Mutations at the interface of a minibinder with a Kribbella phosphotransferase domain protein

The surface covered by the binder combined helices bearing hydrophobic side chains with loops bearing both acidic and basic ones. It belonged to an aminoglycoside phosphotransferase domain-containing protein from Kribbella capetownensis, and the 66-residue minibinder met it chiefly through its first helix and first strand. All structures and binding effects described here were computed, and none should be taken as an experimental measurement.

Target sequence: MTRERKGSVQSMRSSPVSRATLSLGSWCSEAWFSAALDGLVEAEGNVPVGGDALVHNDVRSDNLCFVGRRVVLVDWAQAIRGNPQQDLASALSTLPLEGGPDPFDVPPDGGPWAAHIAGQCARRAAHETQAPQWLRMVFQRIAVSCLNWASRSLDLPPWTGPHWSEIR

Starting binder sequence: MSIFTVARLADDFKKENPEYQGNYDLRPLYDKAKGYFVVYVLDSRDEPVRAYRPNEERDRLVEIPI

Co-folded model of the target and the binder:
Amino acid sequence: MTRERKGSVQSMRSSPVSRATLSLGSWCSEAWFSAALDGLVEAEGNVPVGGDALVHNDVRSDNLCFVGRRVVLVDWAQAIRGNPQQDLASALSTLPLEGGPDPFDVPPDGGPWAAHIAGQCARRAAHETQAPQWLRMVFQRIAVSCLNWASRSLDLPPWTGPHWSEIR
Amino acid sequence: MSIFTVARLADDFKKENPEYQGNYDLRPLYDKAKGYFVVYVLDSRDEPVRAYRPNEERDRLVEIPI
């Protein structure tokens, strides 16, 4: 999807289902979302997703193996050409859910990637209606975590929604 | 171990244990105080009444103290 300036966050503006999921039940007030949306959309549009490097595209703890001090990435079924920063951002998006560090404390300029991932996960939770509910819940948790990350990194209105662990 | 695996196990466990359907919520999360993933069984007041964790094989839940 390299041609789209419209990311997953912007489609929430124009999609009642995605917006309703974002605003109604799980994770943020309409007031917060309305105040933050323009900044999220701008940041997502600036995320540098393109490139020619090998990208694993599914970095998460299930796909990491530790052999002594070495880390081995497995399950390259989703691999693409692109920007390898995507793999770092993907890893950082799930680490707080798994006892890892706050991604705000790790790299500079994480806000665009946080907005990008939040949009993707919110869209998946809303639109993948055939996915099991537990998987949709995990995507909602990632989205909420990434919205908190984005709000701090981009100096948007402070996140006022729930902690990701409260998402059911 | 990942949040994906624990969330799936919690969902499977609730389906297999009808006593938890209805007035209980099974909430998977990483518990920083314990240092591992936990599935808490919460009552209608969101109070934890039971706790579980994945076994070593990561294919079922075993009960642990709250």
């Amino acid at each position: 999807m390299t041609r789209e300036r419209k990311g997953s966050v912007q489609s929430m503006r124009s999609s009642p289902v995605s917006r309703a999921t974002l605003s109604l039940g799980s994770w943020c007030s309409e007031a917060w979302f309305s105040a933050a949306l323009d900044g999220l959309v701008e940041a997502e549009g600036n995320v540098p997703v393109g490139g020619d490097a090998l990208v694993h595209n599914d970095v998460r703890s299930d796909n990491l193996c530790f052999v002594g001090r070495r880390v081995v990435l497995v399950d390259w079924a989703q691999a693409i050409r692109g920007n390898p920063q995507q793999d770092l951002a993907s890893a950082l998006s799930t680490l707080p859910l798994e006892g890892g560090p706050d991604p705000f404390d790790v790299p500079p300029d994480g806000g665009p990637w946080a907005a990008h991932i939040a949009g993707q996960c919110a869209r998946r939770a809303a639109h993948e209606t055939q996915a099991p509910q537990w998987l949709r819940m995990v995507f909602q948790r990632i989205a909420v975590s990434c919205l908190n990350w984005a709000s701090r990194s981009l100096d948007l209105p402070p996140w006022t929604g729930p902690h990701w662990s409260e998402i059911r | 171990m990942s949040i994906f695996t624990v969330a799936r196990l919690a969902d499977d466990f609730k389906k297999e244990n009808p006593e938890y359907q209805g007035n209980y919520d099974l909430r998977p999360l990483y518990d920083k105080a314990k240092g591992y993933f936990v599935v808490y069984v919460l009552d209608s007041r969101d109070e934890p009444v039971r706790a579980y964790r994945p076994n070593e094989e990561r294919d079922r839940l075993v009960e642990i103290p709250i």

At each step, mutations were made in the incumbent, the best design up to that point, and the variant was compared with it.

1. Asparagine in place of Asp25 made no appreciable difference to predicted binding. The aspartate, on the binder's first strand, had formed a salt bridge with target Arg168, whereas the neutral amide only grazed that residue. The salt bridge therefore seemed dispensable in this setting, and the starting design remained the incumbent.

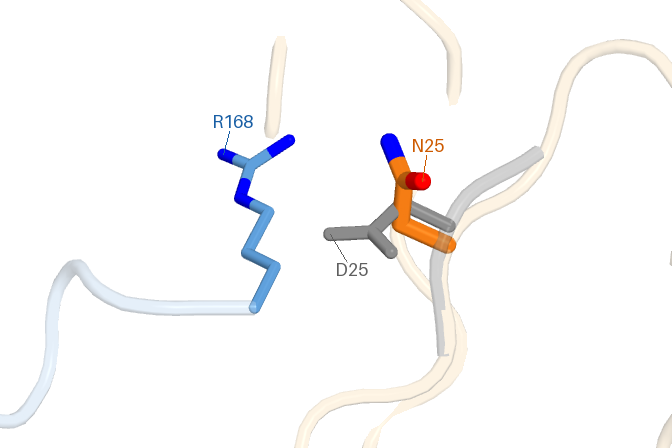
Asparagine in place of Asp25 near Arg168, with the old side chain gray, the new one orange and target residues blue, as in the other close-ups. The close-ups each come from a single predicted structure, whose polar contacts are dashed; the description keeps to bonds found in a majority of the models.

2. Arginine in place of Ala7 impaired predicted binding and was discarded. The alanine, in the first helix, had rested against target Trp134, and the variant could not be placed reliably on the target. A long, charged side chain may have been hard to accommodate where a methyl group had met the indole ring.

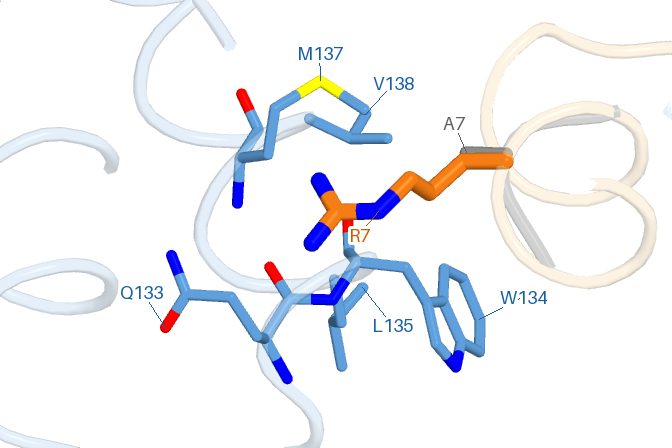
Arginine in place of Ala7, overlaid on the earlier design's pose, with target Trp134, Met137 and Val138.

3. The outcome of proline in place of Ser2, together with tyrosine in place of Phe37, was a predicted loss. Ser2, just before the binder's first helix, had hydrogen-bonded to target Asp62, and Phe37, on its second strand, had lain against target Glu98. Proline lacks the serine's hydrogen-bond donors, but the variant's position was uncertain and neither mutation could be blamed individually. Both were dropped.

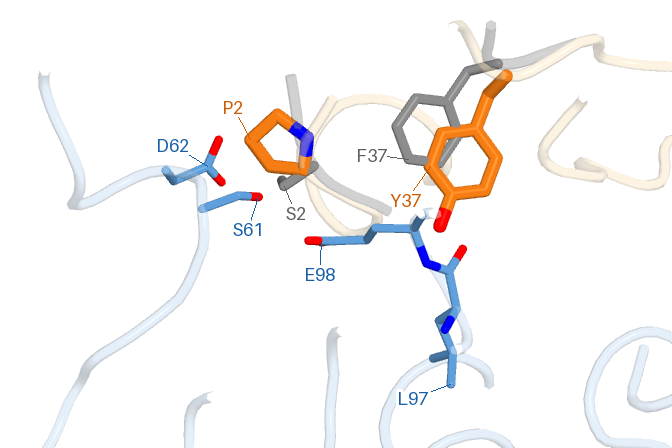
Proline in place of Ser2 and tyrosine in place of Phe37, overlaid on the earlier design's pose, with target Asp62 and Glu98.

4. With glutamine in place of Pro28, the binder was expected to bind much as before. This first-strand proline had touched target Met137 and made a backbone hydrogen bond to target Arg141. Glutamine lost the methionine contact but still hydrogen-bonded to the arginine, which perhaps sufficed. The proline was retained.

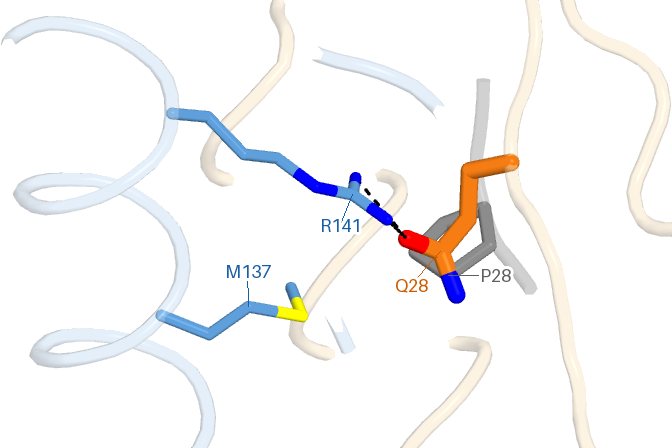
Glutamine in place of Pro28, with target Met137 and Arg141.

5. Leucine in place of Ile3 weakened predicted binding and was not kept. At the start of the binder's helix, isoleucine had fitted against target Leu97 and Glu98, with a backbone hydrogen bond to the latter. The leucine variant had no dependable binding position. Since the two side chains are isomers, the result suggested that shape mattered here as well as hydrophobicity.

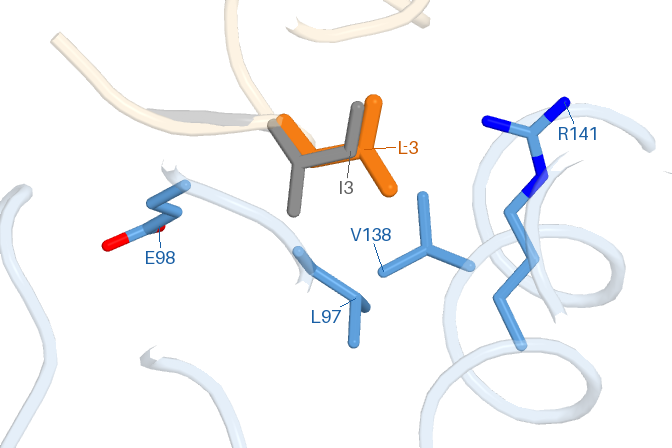
Leucine in place of Ile3, with target Leu97, Glu98 and Val138.

6. Valine in place of Arg8, combined with aspartate in place of Arg27, led to poorer modelled engagement. Arg8 had lain along target Trp134 from the binder's helix, while Arg27, on the first strand, had stood near the similarly charged target Arg168. Aspartate should have suited that neighbor, so the shorter valine may have been responsible, but the mutations were not separated and the complex was too uncertain to tell. The incumbent stood.

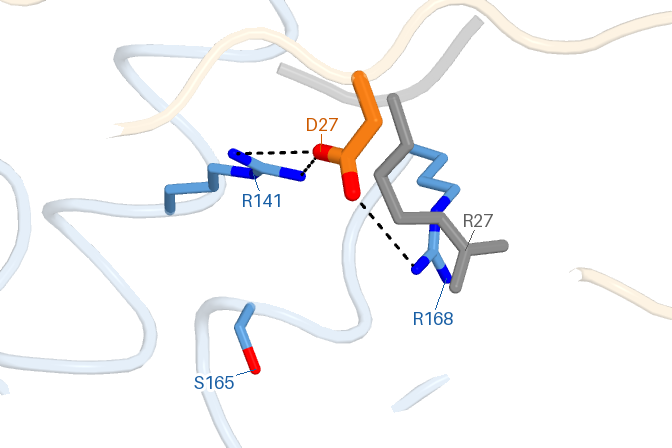
Aspartate in place of Arg27, with target Arg141, Ser165 and Arg168.

7. Proline in place of Ile66 left the binder's predicted affinity about the same. Neither side chain at this C-terminal position made lasting contact with the target, consistent with the neutral result. The mutation was not adopted.

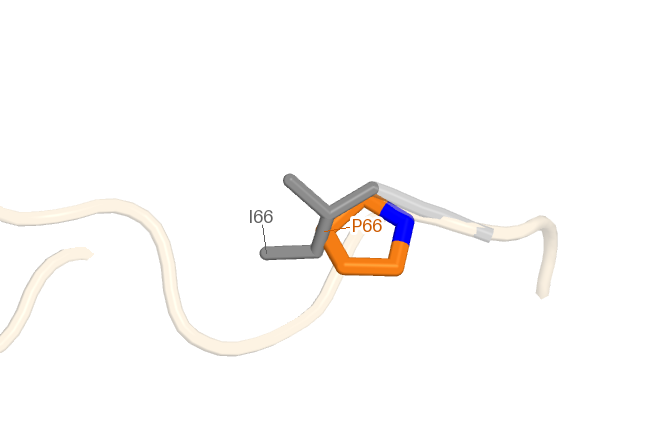
Proline in place of Ile66, with no target residue near enough to be drawn.

8. Arginine in place of Tyr30 impaired computed binding and was rejected. The tyrosine ring, on the first strand, had covered target Glu98 and Gly99. Although arginine might in principle have paired with the glutamate, no trustworthy arrangement of the complex emerged. This patch appeared to suit a broad ring better than a flexible positive side chain.

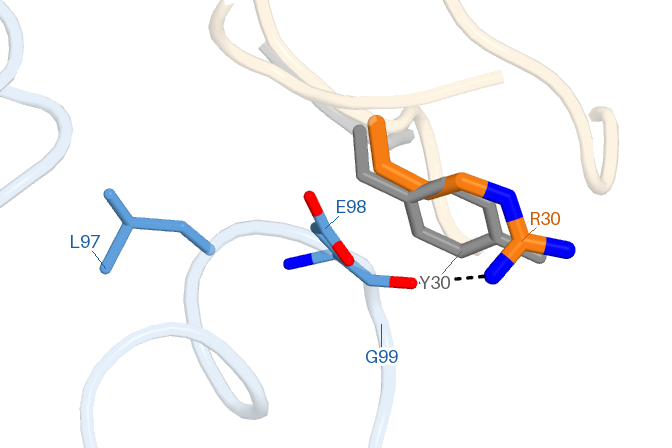
Arginine in place of Tyr30, with target Leu97, Glu98 and Gly99.

9. The effect of leucine in place of Arg27 was a predicted improvement, and this variant became the incumbent. Where the binder's strand had held a positive charge close to target Arg168, leucine now made a nonpolar contact with that residue. Relief of charge repulsion was a plausible cause, and the gain came despite binder Pro28 losing its contact with target Met137.

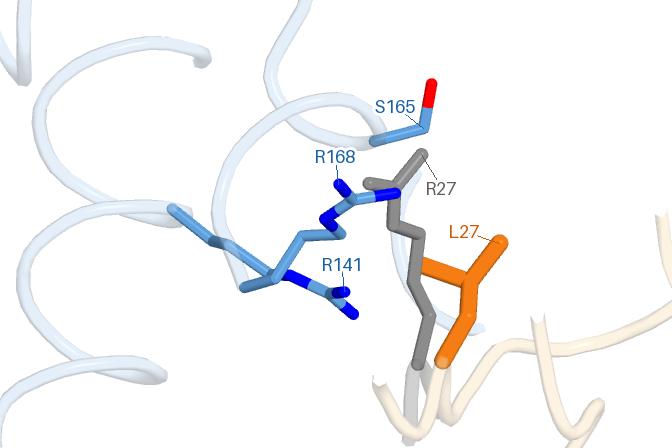
Leucine in place of Arg27, with target Arg141, Ser165 and Arg168.

10. Tyrosine in place of Arg8, with lysine in place of Phe37, made predicted binding far worse, and both were abandoned. The original residues had met target Trp134 and Glu98, respectively, and the variant could not be positioned with any certainty. Each position had now been changed in two unfavorable pairs, but never alone, so their separate importance remained unresolved.

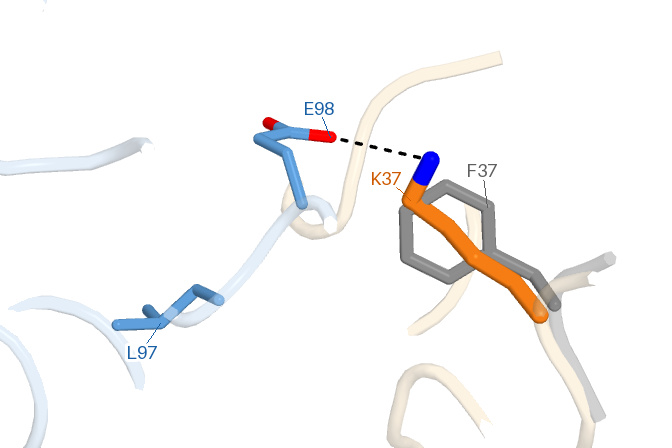
Lysine in place of Phe37, with target Leu97 and Glu98.

11. Asparagine in place of Thr5 greatly improved predicted binding and was carried forward alongside Leu27. In the incumbent, this helical threonine had hydrogen-bonded to target Asp62, which asparagine only brushed. Binder Met1 also lost its backbone hydrogen bond to target Ser61, and binder Ser2 no longer nestled against Asp62. These changes, all losses, did not explain the large gain.

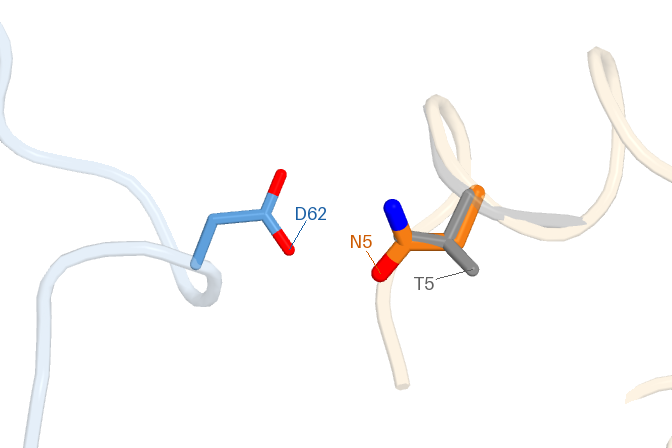
Asparagine in place of Thr5, with target Asp62.

12. Isoleucine in place of Leu26 produced essentially no change in modelled engagement and was not retained. The first-strand leucine's marginal contact with target Arg168 disappeared, as did the contacts of binder Leu27 and Leu42 with the same residue. This tolerance suggested that step 9 had owed more to removing a positive charge than to adding a nonpolar contact.

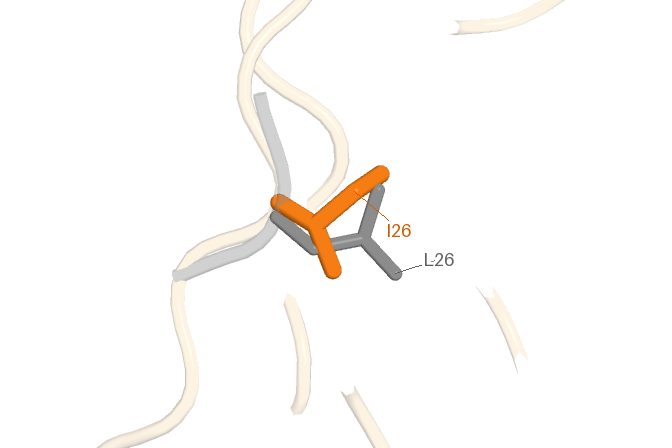
Isoleucine in place of Leu26, with no target residue near enough to be drawn.

13. With valine in place of Phe4 and phenylalanine in place of Tyr30, the binder was predicted to bind far more weakly. From the helix, Phe4 had reached target Arg60, Trp134, Leu135 and Val138, of which valine reached only Trp134. Phe30 preserved the contacts with target Glu98 and Gly99, and binder Asn5 gained a hydrogen bond to target Asp62. The space left by valine was the likelier cause, although a role for the missing tyrosine hydroxyl could not be excluded. Neither mutation was kept.

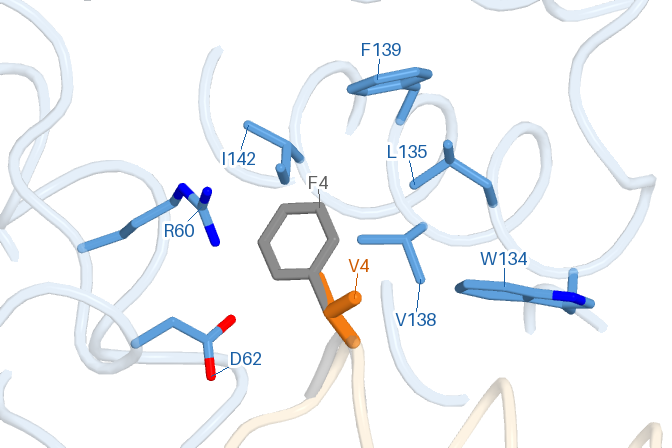
Valine in place of Phe4, with target Arg60, Trp134, Leu135 and Val138.

14. Arginine in place of Phe4, together with alanine in place of Val6, strengthened predicted binding, and both entered the incumbent. Arginine maintained the contacts with target Arg60, Trp134 and Leu135, though not Val138, and brought its charge close to target Arg60 and Arg124. Helix position 6 had no persistent target contact before or after. Elsewhere, binder Leu29 gained contact with target Ser165, while binder Leu42 eased away from target Arg168. Arginine's length may have filled space that valine could not, despite the unfavorable charges, but the gain could not be assigned to either mutation alone.

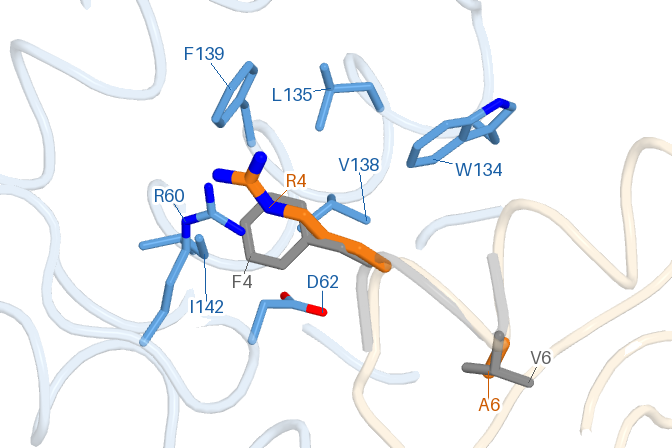
Arginine in place of Phe4 and alanine in place of Val6, with target Arg60, Trp134, Leu135 and Val138.

15. The outcome of isoleucine in place of Leu42 was no appreciable change in computed binding. Both side chains, on the second strand, only skimmed target Arg168, so their different branching probably had little bearing on the interface. Leucine stayed.

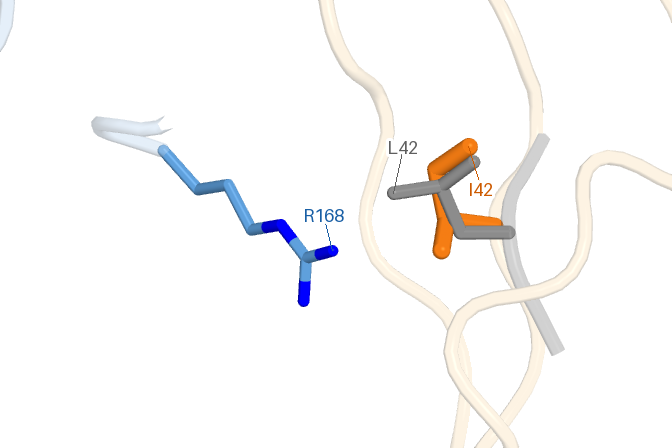
Isoleucine in place of Leu42, with target Arg168.

16. Asparagine in place of Asp46 left the binder's expected affinity much as it was. The aspartate, in a loop, had formed a salt bridge with target Arg168, and asparagine made a hydrogen bond to it instead. As in step 1, a single acidic partner for this arginine seemed expendable, perhaps because the other remained. The incumbent was unchanged.

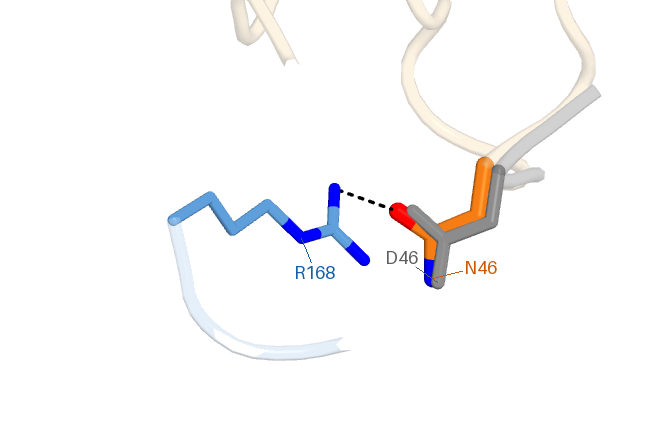
Asparagine in place of Asp46, with target Arg168.

17. Glutamate in place of Pro65 did not noticeably shift predicted binding and was not adopted. Neither residue in the binder's C-terminal tail engaged the target consistently, so the added charge presumably found no partner there.

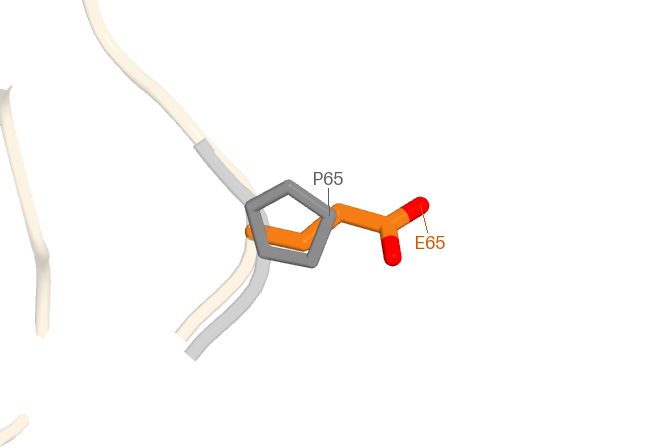
Glutamate in place of Pro65, with no target residue near enough to be drawn.

The best design overall was that of step 14, carrying Arg4, Asn5, Ala6 and Leu27. It was predicted to bind far better than the starting design, and its interface was modelled with confidence.

Final binder sequence: MSIRNAARLADDFKKENPEYQGNYDLLPLYDKAKGYFVVYVLDSRDEPVRAYRPNEERDRLVEIPI

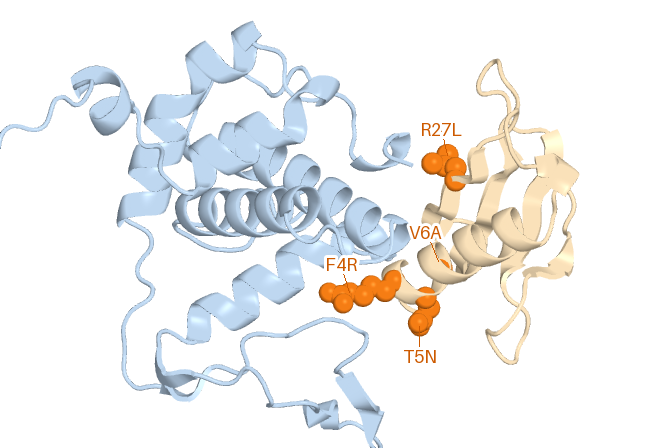
The whole final complex, with the target pale blue, the binder pale orange and the side chains that differ from the start shown as orange spheres.

Along the binder's helix, the predictions favored isoleucine at position 3, against target Leu97, Glu98 and Val138, and a large or long side chain at position 4, reaching target Arg60, Trp134 and Leu135. They favored a small residue at position 7, which met target Trp134 alongside binder Arg8 and Asp11. Asparagine was strongly preferred to threonine at position 5, for reasons that remained unclear, and binder Ser2 supplied a hydrogen bond to target Asp62.

On the strands, the predictions favored tyrosine at position 30 over target Glu98 and Gly99, with binder Phe37 also against Glu98, and uncharged leucine at position 27 near target Arg168. Position 28 accepted proline or glutamine, each hydrogen-bonding to target Arg141, and either binder Asp25 or Asp46 could become asparagine without evident cost. The choices to avoid, on these predictions, were arginine at binder positions 7, 27 and 30 and leucine at position 3. Valine at position 4 and replacements of Ser2, Arg8 or Phe37 were also disfavored, though less certainly, since they were tested only in pairs.